The target is a probable nicotinate-nucleotide adenylyltransferase from a Burkholderiaceae bacterium.

Target sequence: MGVAEVNRSAIGLLGGSFDPIHNGHVQLARDALTKLDLARIHILPAAQPWQKSRIEAPPEHRAQMVQLAIATVPGLVLDMREIERGGATYTIDTVRGLRRHTPKVPIVLIMGSDQWSRFDTWHEWNEIADTAHIAVARRAGVDSPISLALRTLLESRRGNVEDLQTPLGGKVLQFGMTPIDASSTEVRQLLSEPQTARNRLRLSAMVPFAVLDYIDLHHLYRN

Starting binder sequence: MRRREEEDLYERRRRRFLRFFREWVERRLKEIAESDEEIDEEEIRRFLAQLMREMAQIGSSDDGGEVARMFLKFIKAARRRR

Predicted complex (target, then binder):
């Protein structure tokens, strides 16, 4: 009966530009919620990513689209703190703020393989890895090369799902996600093209329906 | 009070989602029926997979018949545009 009485207290964080949020983001969050046994996942739209000079939708629209995408998914919540803070978004600031607000709650930073492959370029990435657990989503048949620093981190910090509840941070693990063929870049490209029946069908397969309706209503990503 | 209010809110969101979803699917079927474009089976399959994923998110099997009916309408519309 060992783990049947373990309380789920760990909170996931899934950050991104979400410009716009798409089905891949939602599926990553859904898989993480169940596979990592998390109490909830905070979806964190960035105000202005420090590495990216072009964000096409204003932050309030991106946040609303996130809310629409997750409205029917229990356990996912919109977290506005990066948008409200403004300026360049550094994940270490978000993690420190959450730690300060909830000092005894384990934090799990959730990311895809491509984010992970560049994690050692993030501002204060070693401190992020000490303060939070890191969970990397992997898709079958997709391998991203990683630096020696990240391989060393993974090998020295490897944990399992139970480790995410104690200690408060410091572990790294990988989990499988359902592959979804969607990207924000492709969504924006299709929206900039003529809105043919084919293009609308392709968009509908990549973007939650409520989000696509919101995009249409507000004429986002159009010429 | 909180449990009952949460269930009422969930059911309200679910009903609103289903209404929006039905209207949304009907718009897509109309666009396909009025289009001269050839739409291949893989594009339809990906759309239907998304349909099933969004229905599964609300966690109710009671809507399976409605999804099946929408699926049949969509397939019929797509096949008429060969």
């Amino acid at each position: 009966m060992g783990v049947a009485e373990v309380n789920r207290s760990a909170i996931g964080l899934l950050g991104g530009s979400f410009d716009p949020i798409h089905n891949g983001h939602v599926q990553l969050a859904r898989d993480a919620l169940t596979k990592l046994d998390l109490a909830r996942i905070h979806i964190l739209p960035a105000a202005q990513p420090w590495q990216k000079s072009r964000i096409e939708a204003p932050p309030e629209h991106r946040a609303q689209m996130v809310q629409l995408a997750i409205a029917t998914v229990p356990g996912l919540v919109l977290d506005m703190r990066e948008i409200e803070r403004g300026g360049a978004t550094y994940t270490i600031d978000t993690v420190r703020g959450l730690r300060r607000h909830t000092p005894k709650v384990p934090i799990v930073l959730i990311m895809g393989s491509d984010q992970w492959s560049r994690f050692d370029t993030w501002h204060e990435w070693n401190e992020i890895a000490d303060t939070a657990h890191i969970a990397v989503a992997r898709r079958a048949g997709v391998d991203s090369p990683i630096s020696l620093a990240l391989r060393t981190l993974l090998e020295s910090r490897r944990g399992n799902v139970e480790d995410l509840q104690t200690p408060l941070g410091g572990k790294v693990l990988q989990f499988g996600m359902t592959p979804i063929d969607a990207s924000s870049t492709e969504v924006r490209q299709l929206l900039s093209e003529p809105q043919t029946a084919r293009n609308r069908l392709r968009l509908s397969a990549m973007v939650p329906f409520a989000v696509l309706d919101y995009i249409d209503l507000h004429h986002l990503y159009r010429n | 009070m909180r449990r009952r209010e949460e269930e009422d809110l969930y059911e309200r969101r679910r009903r609103r989602f289903l209404r929006f979803f039905r209207e949304w699917v009907e718009r897509r079927l109309k666009e396909i029926a009025e289009s001269d474009e050839e739409i291949d089976e893989e594009e339809i399959r990906r759309f239907l997979a998304q349909l099933m994923r969004e229905m599964a998110q609300i966690g109710s099997s009671d809507d399976g018949g409605e999804v099946a009916r929408m699926f049949l309408k969509f397939i019929k519309a797509a096949r008429r545009r060969r």

All structures and binding effects described here are computed predictions, with no experimental measurement behind them.

Trial 1 mutates the binder with Arg46Tyr and Gln57Tyr, and predicted binding is reduced. Both sit in helix 2, where Arg46 grazes target Ala205, while Gln57 rests against target Arg30 and hydrogen-bonds to Thr72. A rigid aromatic ring may be unable to reproduce that bond, but the variant cannot be placed reliably on the target. The starting design remains the running best.

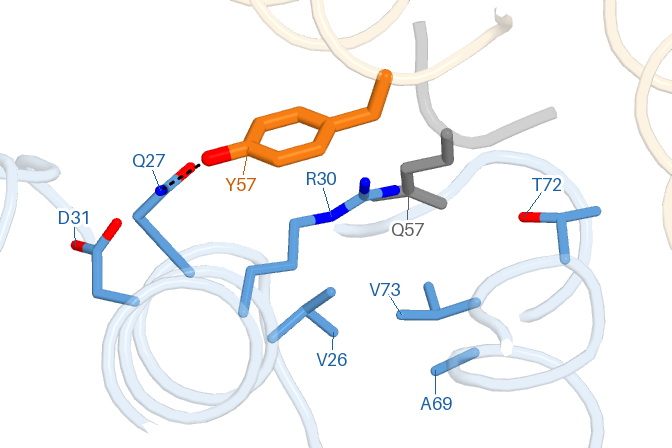
Gln57Tyr near target Arg30 and Thr72, with the old side chain gray, the new one orange and target residues blue. The close-ups each come from a single predicted structure, whose polar contacts are dashed; some don't hold up in repeat predictions, and the text doesn't count them.

Trial 2 pairs Arg28Gln with Phe47Leu and is expected to give a weaker binder. Arg28, in helix 1, lies near the like charge of target Arg200, so neutralizing it looks helpful. Phe47, however, covers target Leu201, Ser204 and Phe209, and a smaller leucine could leave that patch underfilled. The new binding geometry is uncertain, and neither mutation is kept.

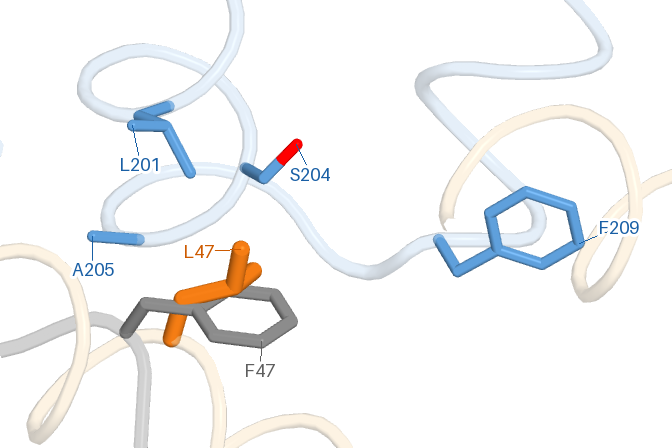
Phe47Leu beside target Leu201, Ser204 and Phe209.

With Leu51Glu and Glu54Leu in trial 3, predicted binding drops. Both original helix 2 residues touch target Phe209, and Glu54 also meets Pro208 and hydrogen-bonds to the Phe209 backbone. The swap plausibly puts a charge against a hydrophobic ring while removing a hydrogen-bond acceptor, though no dependable complex emerges to show it.

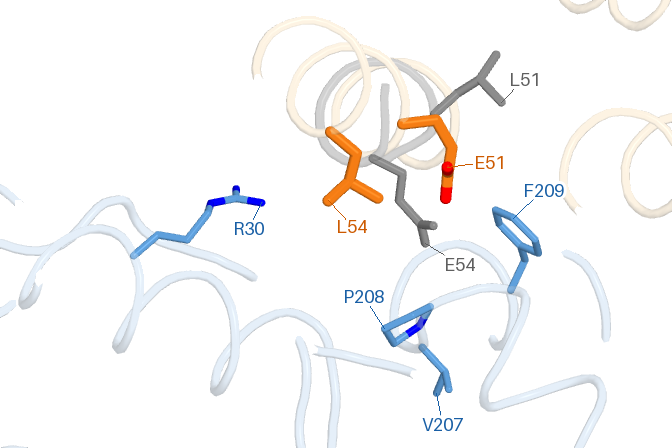
Leu51Glu and Glu54Leu near target Pro208 and Phe209.

Trial 4 introduces Glu37Asp and Leu51His, which reduce predicted binding. From a binder loop, Glu37 hydrogen-bonds to target Thr196 and the backbone of Ala197 and Arg198. Aspartate keeps the charge but may fall short of these partners, and histidine is a more polar neighbor than leucine for target Phe209. The variant's position is unresolved.

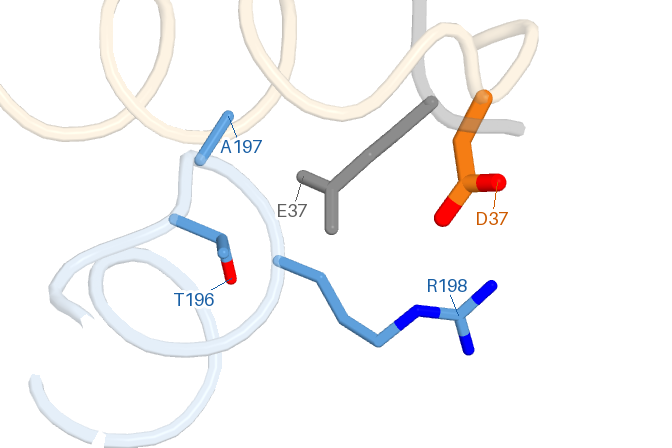
Glu37Asp, overlaid on the earlier design's pose, with target Thr196, Ala197 and Arg198.

Trial 5 tests Glu37His and Leu51Phe at the same positions; the expected result is a weaker binder, again without a trustworthy placement. Target Ala197 and Arg198 begin a helix, where exposed backbone NH groups generally welcome a carboxylate, which histidine lacks. Phenylalanine keeps position 51 hydrophobic, but its bulk could also contribute.

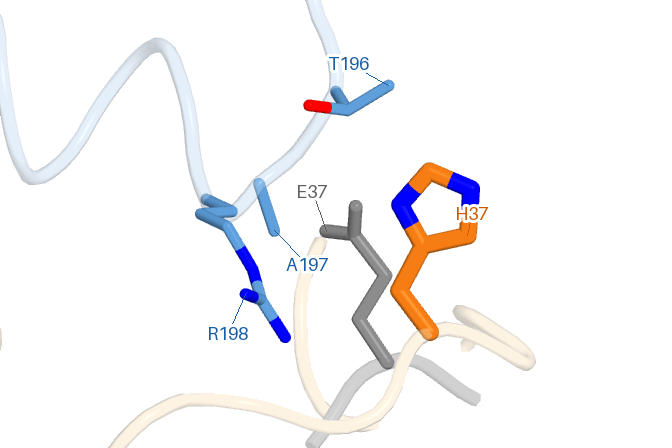
Glu37His beside target Thr196, Ala197 and Arg198.

In trial 6, Phe74Arg and Ala78Ile improve predicted binding greatly. Both are in helix 3. Phe74 touches target Leu201, yet neither new residue makes a lasting contact with the target. Elsewhere, binder Arg46 gains a salt bridge to target Asp181, and binder Phe20 leaves target Asp213. The effect may be indirect, since the mutated residues' contacts do not explain it. This variant becomes the running best.

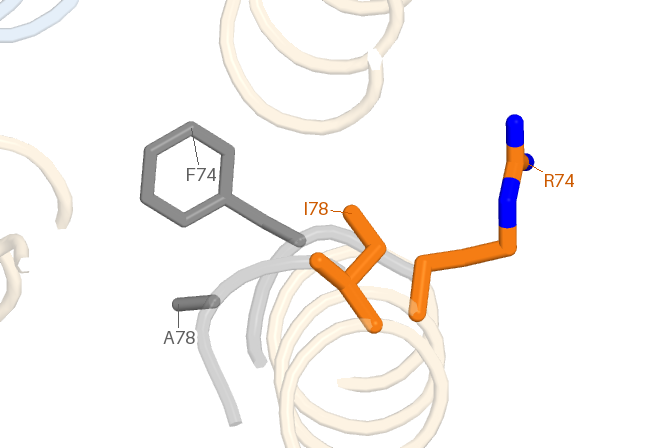
Phe74Arg and Ala78Ile, with the earlier binder overlaid on the variant's pose and no target residue near enough to draw.

Trial 7 adds Gln50Tyr and Val67Phe, leaving predicted binding essentially unchanged. Tyr50, in helix 2, still touches target Asn23 and Ala205 but lacks glutamine's hydrogen bond to Asn23. Position 67, in helix 3, has no stable target contact either way. Binder Gln57 gains a hydrogen bond to target Arg30 while binder Glu54 loses Pro208 and Phe209, so gains and losses may cancel. The trial 6 design stays the running best.

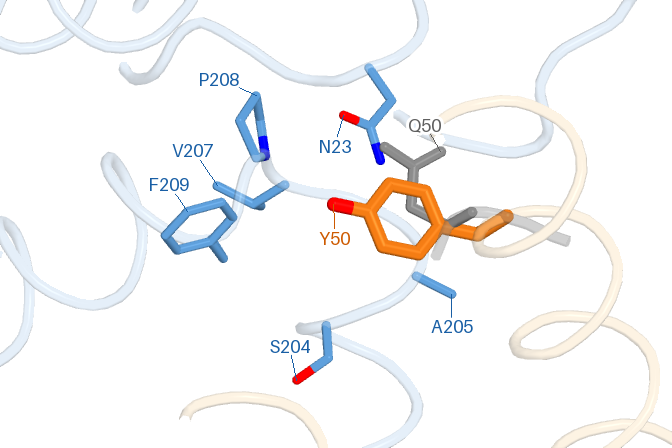
Gln50Tyr among target Asn23, Ala205 and Phe209.

Trial 8 combines Phe47Leu with Gln50Tyr, and predicted binding falls sharply. Leu47 retains target Ser204 but loses Leu201, while Tyr50 gives up Ala205 and bonds to the Phe209 backbone instead of Asn23. Binder Ile39 and Glu43 also stop nestling against target Arg198. Since Tyr50 is tolerated in trial 7, suspicion falls on the smaller side chain at 47, although it is not tested alone.

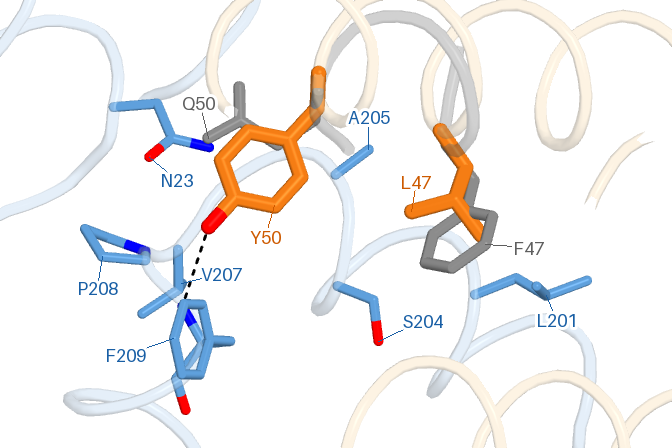
Phe47Leu and Gln50Tyr with target Asn23, Leu201, Ser204 and Phe209.

Glu43Gln and Gln50Met, in trial 9, yield what is expected to be a weaker binder. In the running best, Glu43 of helix 2 forms salt bridges with target Arg198 and Arg202; neutral glutamine only leans against Arg198. Met50 contacts target Ser204 and Ala205 but loses the Asn23 hydrogen bond. The bridge from binder Arg46 to target Asp181 also goes, and new nonpolar contacts from helix 1 apparently cannot compensate.

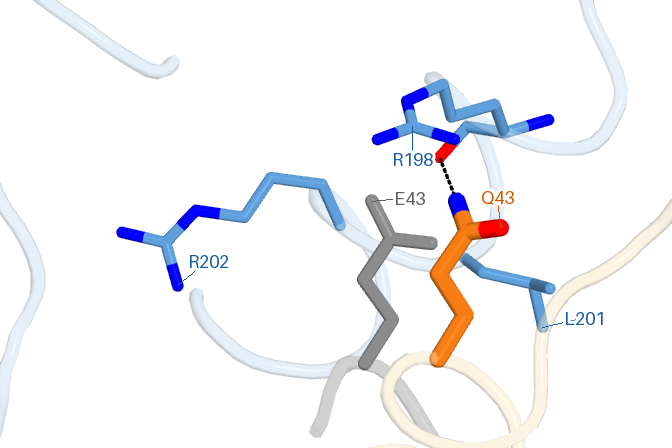
Glu43Gln beside target Arg198, Leu201 and Arg202.

Trial 10 makes Ile32Thr and Ile39Val, and predicted binding is much reduced. Ile32, in helix 1, brushes target Ala197, and Ile39, in the following loop, lies against target Arg198. Both mutations trim hydrophobic bulk and might loosen the support for that loop, but the modelled complex is too uncertain to tell.

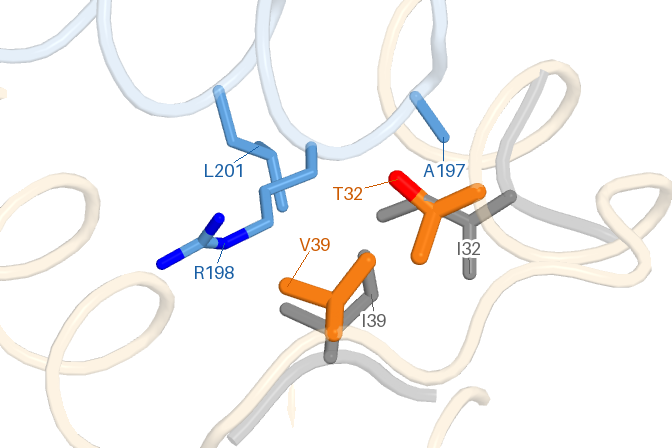
Ile32Thr and Ile39Val near target Ala197, Arg198 and Leu201.

For trial 11, Glu43Asp and Arg46Tyr, the prediction is a far weaker binder. Asp43 keeps the salt bridge to target Arg202 but no longer reaches Arg198. Tyr46 trades its salt bridge with target Asp181 for a hydrogen bond to that residue's backbone and a contact with Ala205. Side-chain reach as well as charge seems to matter here.

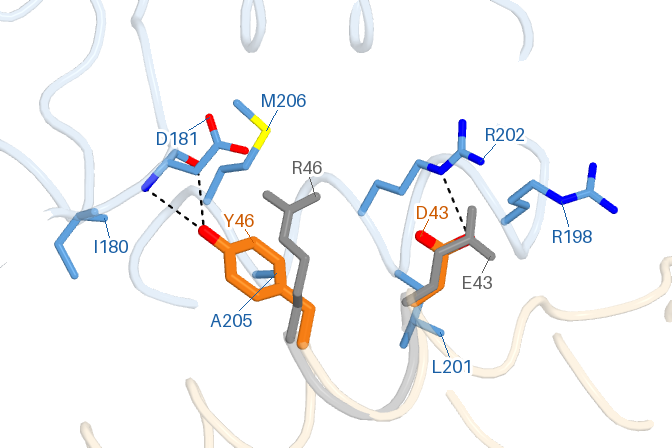
Glu43Asp and Arg46Tyr with target Asp181, Arg198, Arg202 and Ala205.

Trial 12 brings Glu37Leu and Glu38Asp, with a large reduction in predicted binding. Leucine cannot make the side-chain hydrogen bonds that Glu37 offers around target Thr196, Ala197 and Arg198, whereas Glu38 only skims Arg198. No reliable arrangement is found, but the outcome fits trials 4 and 5 in suggesting that position 37 wants both glutamate's length and its carboxylate.

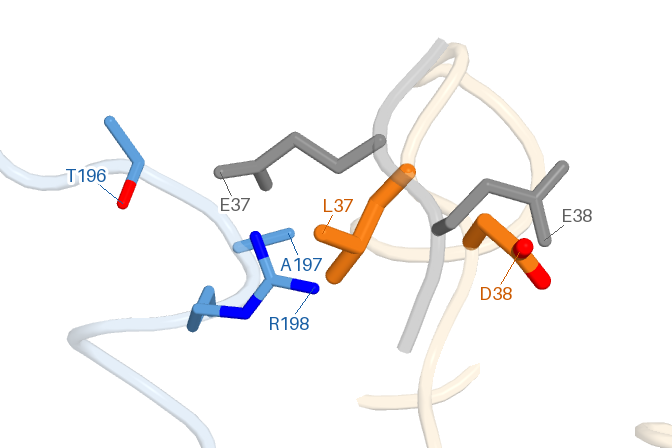
Glu37Leu and Glu38Asp beside target Thr196, Ala197 and Arg198.

Glu43Gln and Gln50Lys make up trial 13, where predicted binding is severely reduced and the binder's location is unclear. Glutamine again removes the charge that pairs with target Arg198 and Arg202. Only position 50 differs from the milder setback of trial 9, suggesting that lysine suits the site by target Asn23 and Ala205 less than methionine does, perhaps because its charge would be partly buried.

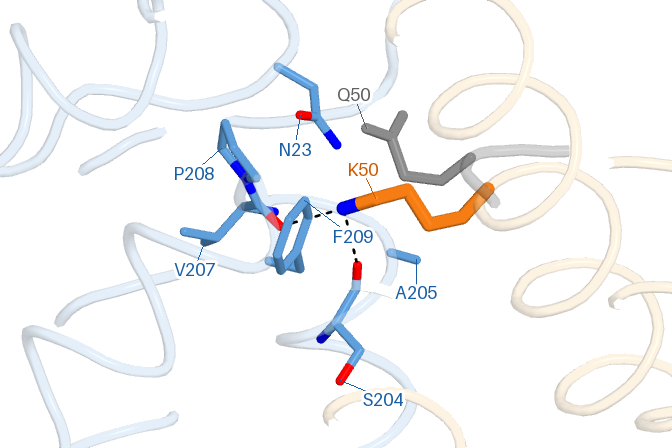
Gln50Lys among target Asn23, Ala205 and Phe209.

Trial 14, with Ser35Leu and Glu38Asp, is expected to bind much more weakly. These loop residues make only glancing contact with target Ala197 and Arg198, respectively, and the variant has no credible docked structure. The contacts explain little; a change in the loop's shape around binder Glu37 is one possibility.

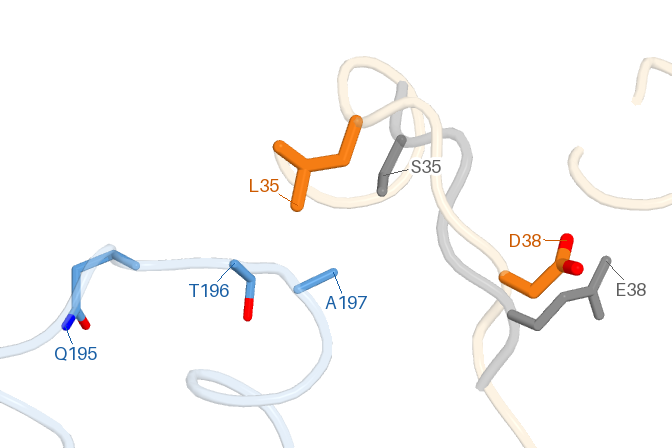
Ser35Leu and Glu38Asp near target Gln195, Thr196 and Ala197.

In trial 15, Glu31Val and Ser35Ala cause a steep fall in predicted binding. Glu31, in helix 1, sits against target Ala197, which Ser35 only just reaches. Valine is less comfortable in a helix, and alanine lacks a hydroxyl that could steady the loop. Both explanations are tentative, as the variant cannot be positioned with confidence.

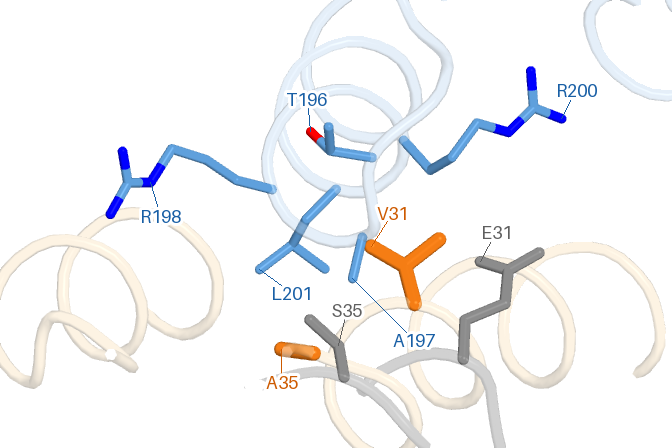
Glu31Val and Ser35Ala, overlaid on the earlier design's pose, near target Ala197 and Arg200.

Trial 16 applies Arg28Lys and Ile39Met, and predicted binding is reduced. Lys28 leaves a positive charge near target Arg200, while Met39 loses target Arg198 and only grazes Ala197 and Leu201. The salt bridges from binder Glu43 to target Arg202 and binder Arg46 to target Asp181 vanish, despite new helix 1 contacts near target Thr72. Together with trial 10, this hints that isoleucine's particular shape matters at 39.

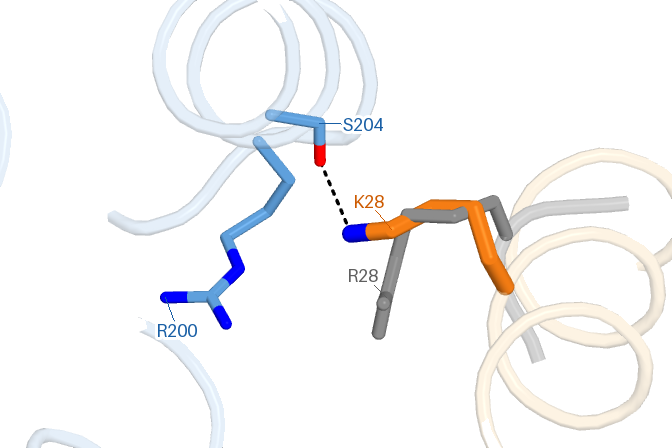
Arg28Lys beside target Arg200 and Ser204.

Trial 17 makes Phe21Val and Gln50Thr, and the variant is expected to be a much stronger binder. Val21, in helix 1, still touches target Phe209. Thr50 preserves the hydrogen bond to target Asn23, adds one to the Ala205 backbone and fits against Ala205 and Phe209. Binder Phe20 gains contact with target Phe209, Ala210 and Asp213, although binder Trp24 no longer presses against Ser204. Smaller side chains may let the helices seat better, but the credit cannot be divided between the mutations. Both join the running best.

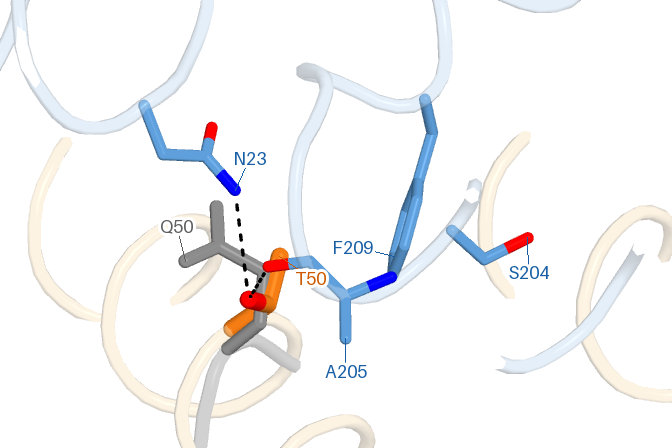
Gln50Thr among target Asn23, Ser204, Ala205 and Phe209.

The best design overall comes from trial 17 and carries Phe21Val, Gln50Thr, Phe74Arg and Ala78Ile. Its interface is modelled with confidence, and its predicted binding is greatly improved over the start.

Final binder sequence: MRRREEEDLYERRRRRFLRFVREWVERRLKEIAESDEEIDEEEIRRFLATLMREMAQIGSSDDGGEVARMFLKRIKAIRRRR

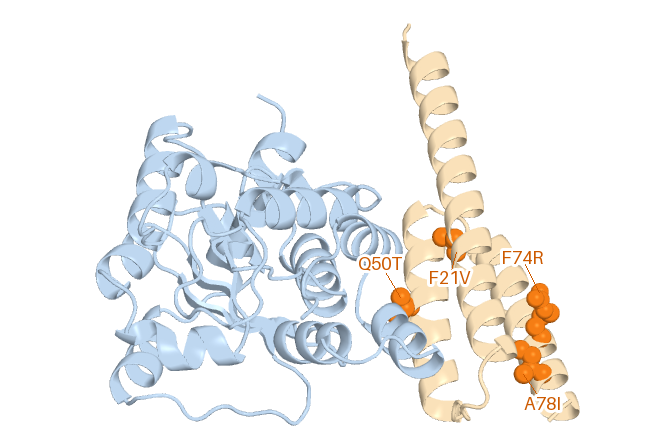
The whole final complex, with the target pale blue, the binder pale orange and side chains that differ from the start as orange spheres.

The predictions favor a hydrophobic cluster around target Phe209 and Leu201, supplied by binder Phe20, Val21, Trp24, Ile32, Phe47 and Leu51. Position 47 appears to need its large ring, whereas valine suffices at 21. At 50, compact, polar threonine serves target Asn23 and Ala205 together.

Around that cluster, the models favor well-matched polar partners: binder Glu37 for target Thr196 through Arg198, Glu43 for target Arg198 and Arg202, Arg46 for target Asp181, Glu54 for the target Phe209 backbone, and Gln57 for target Thr72. Because every trial changes a pair of residues, these individual preferences remain inferences. On that basis, the predictions argue against shortening or neutralizing the glutamates at 37 and 43, placing charge at 50 or 51, and disturbing binder residues 31 to 39, where even conservative mutations accompany weaker predicted binding.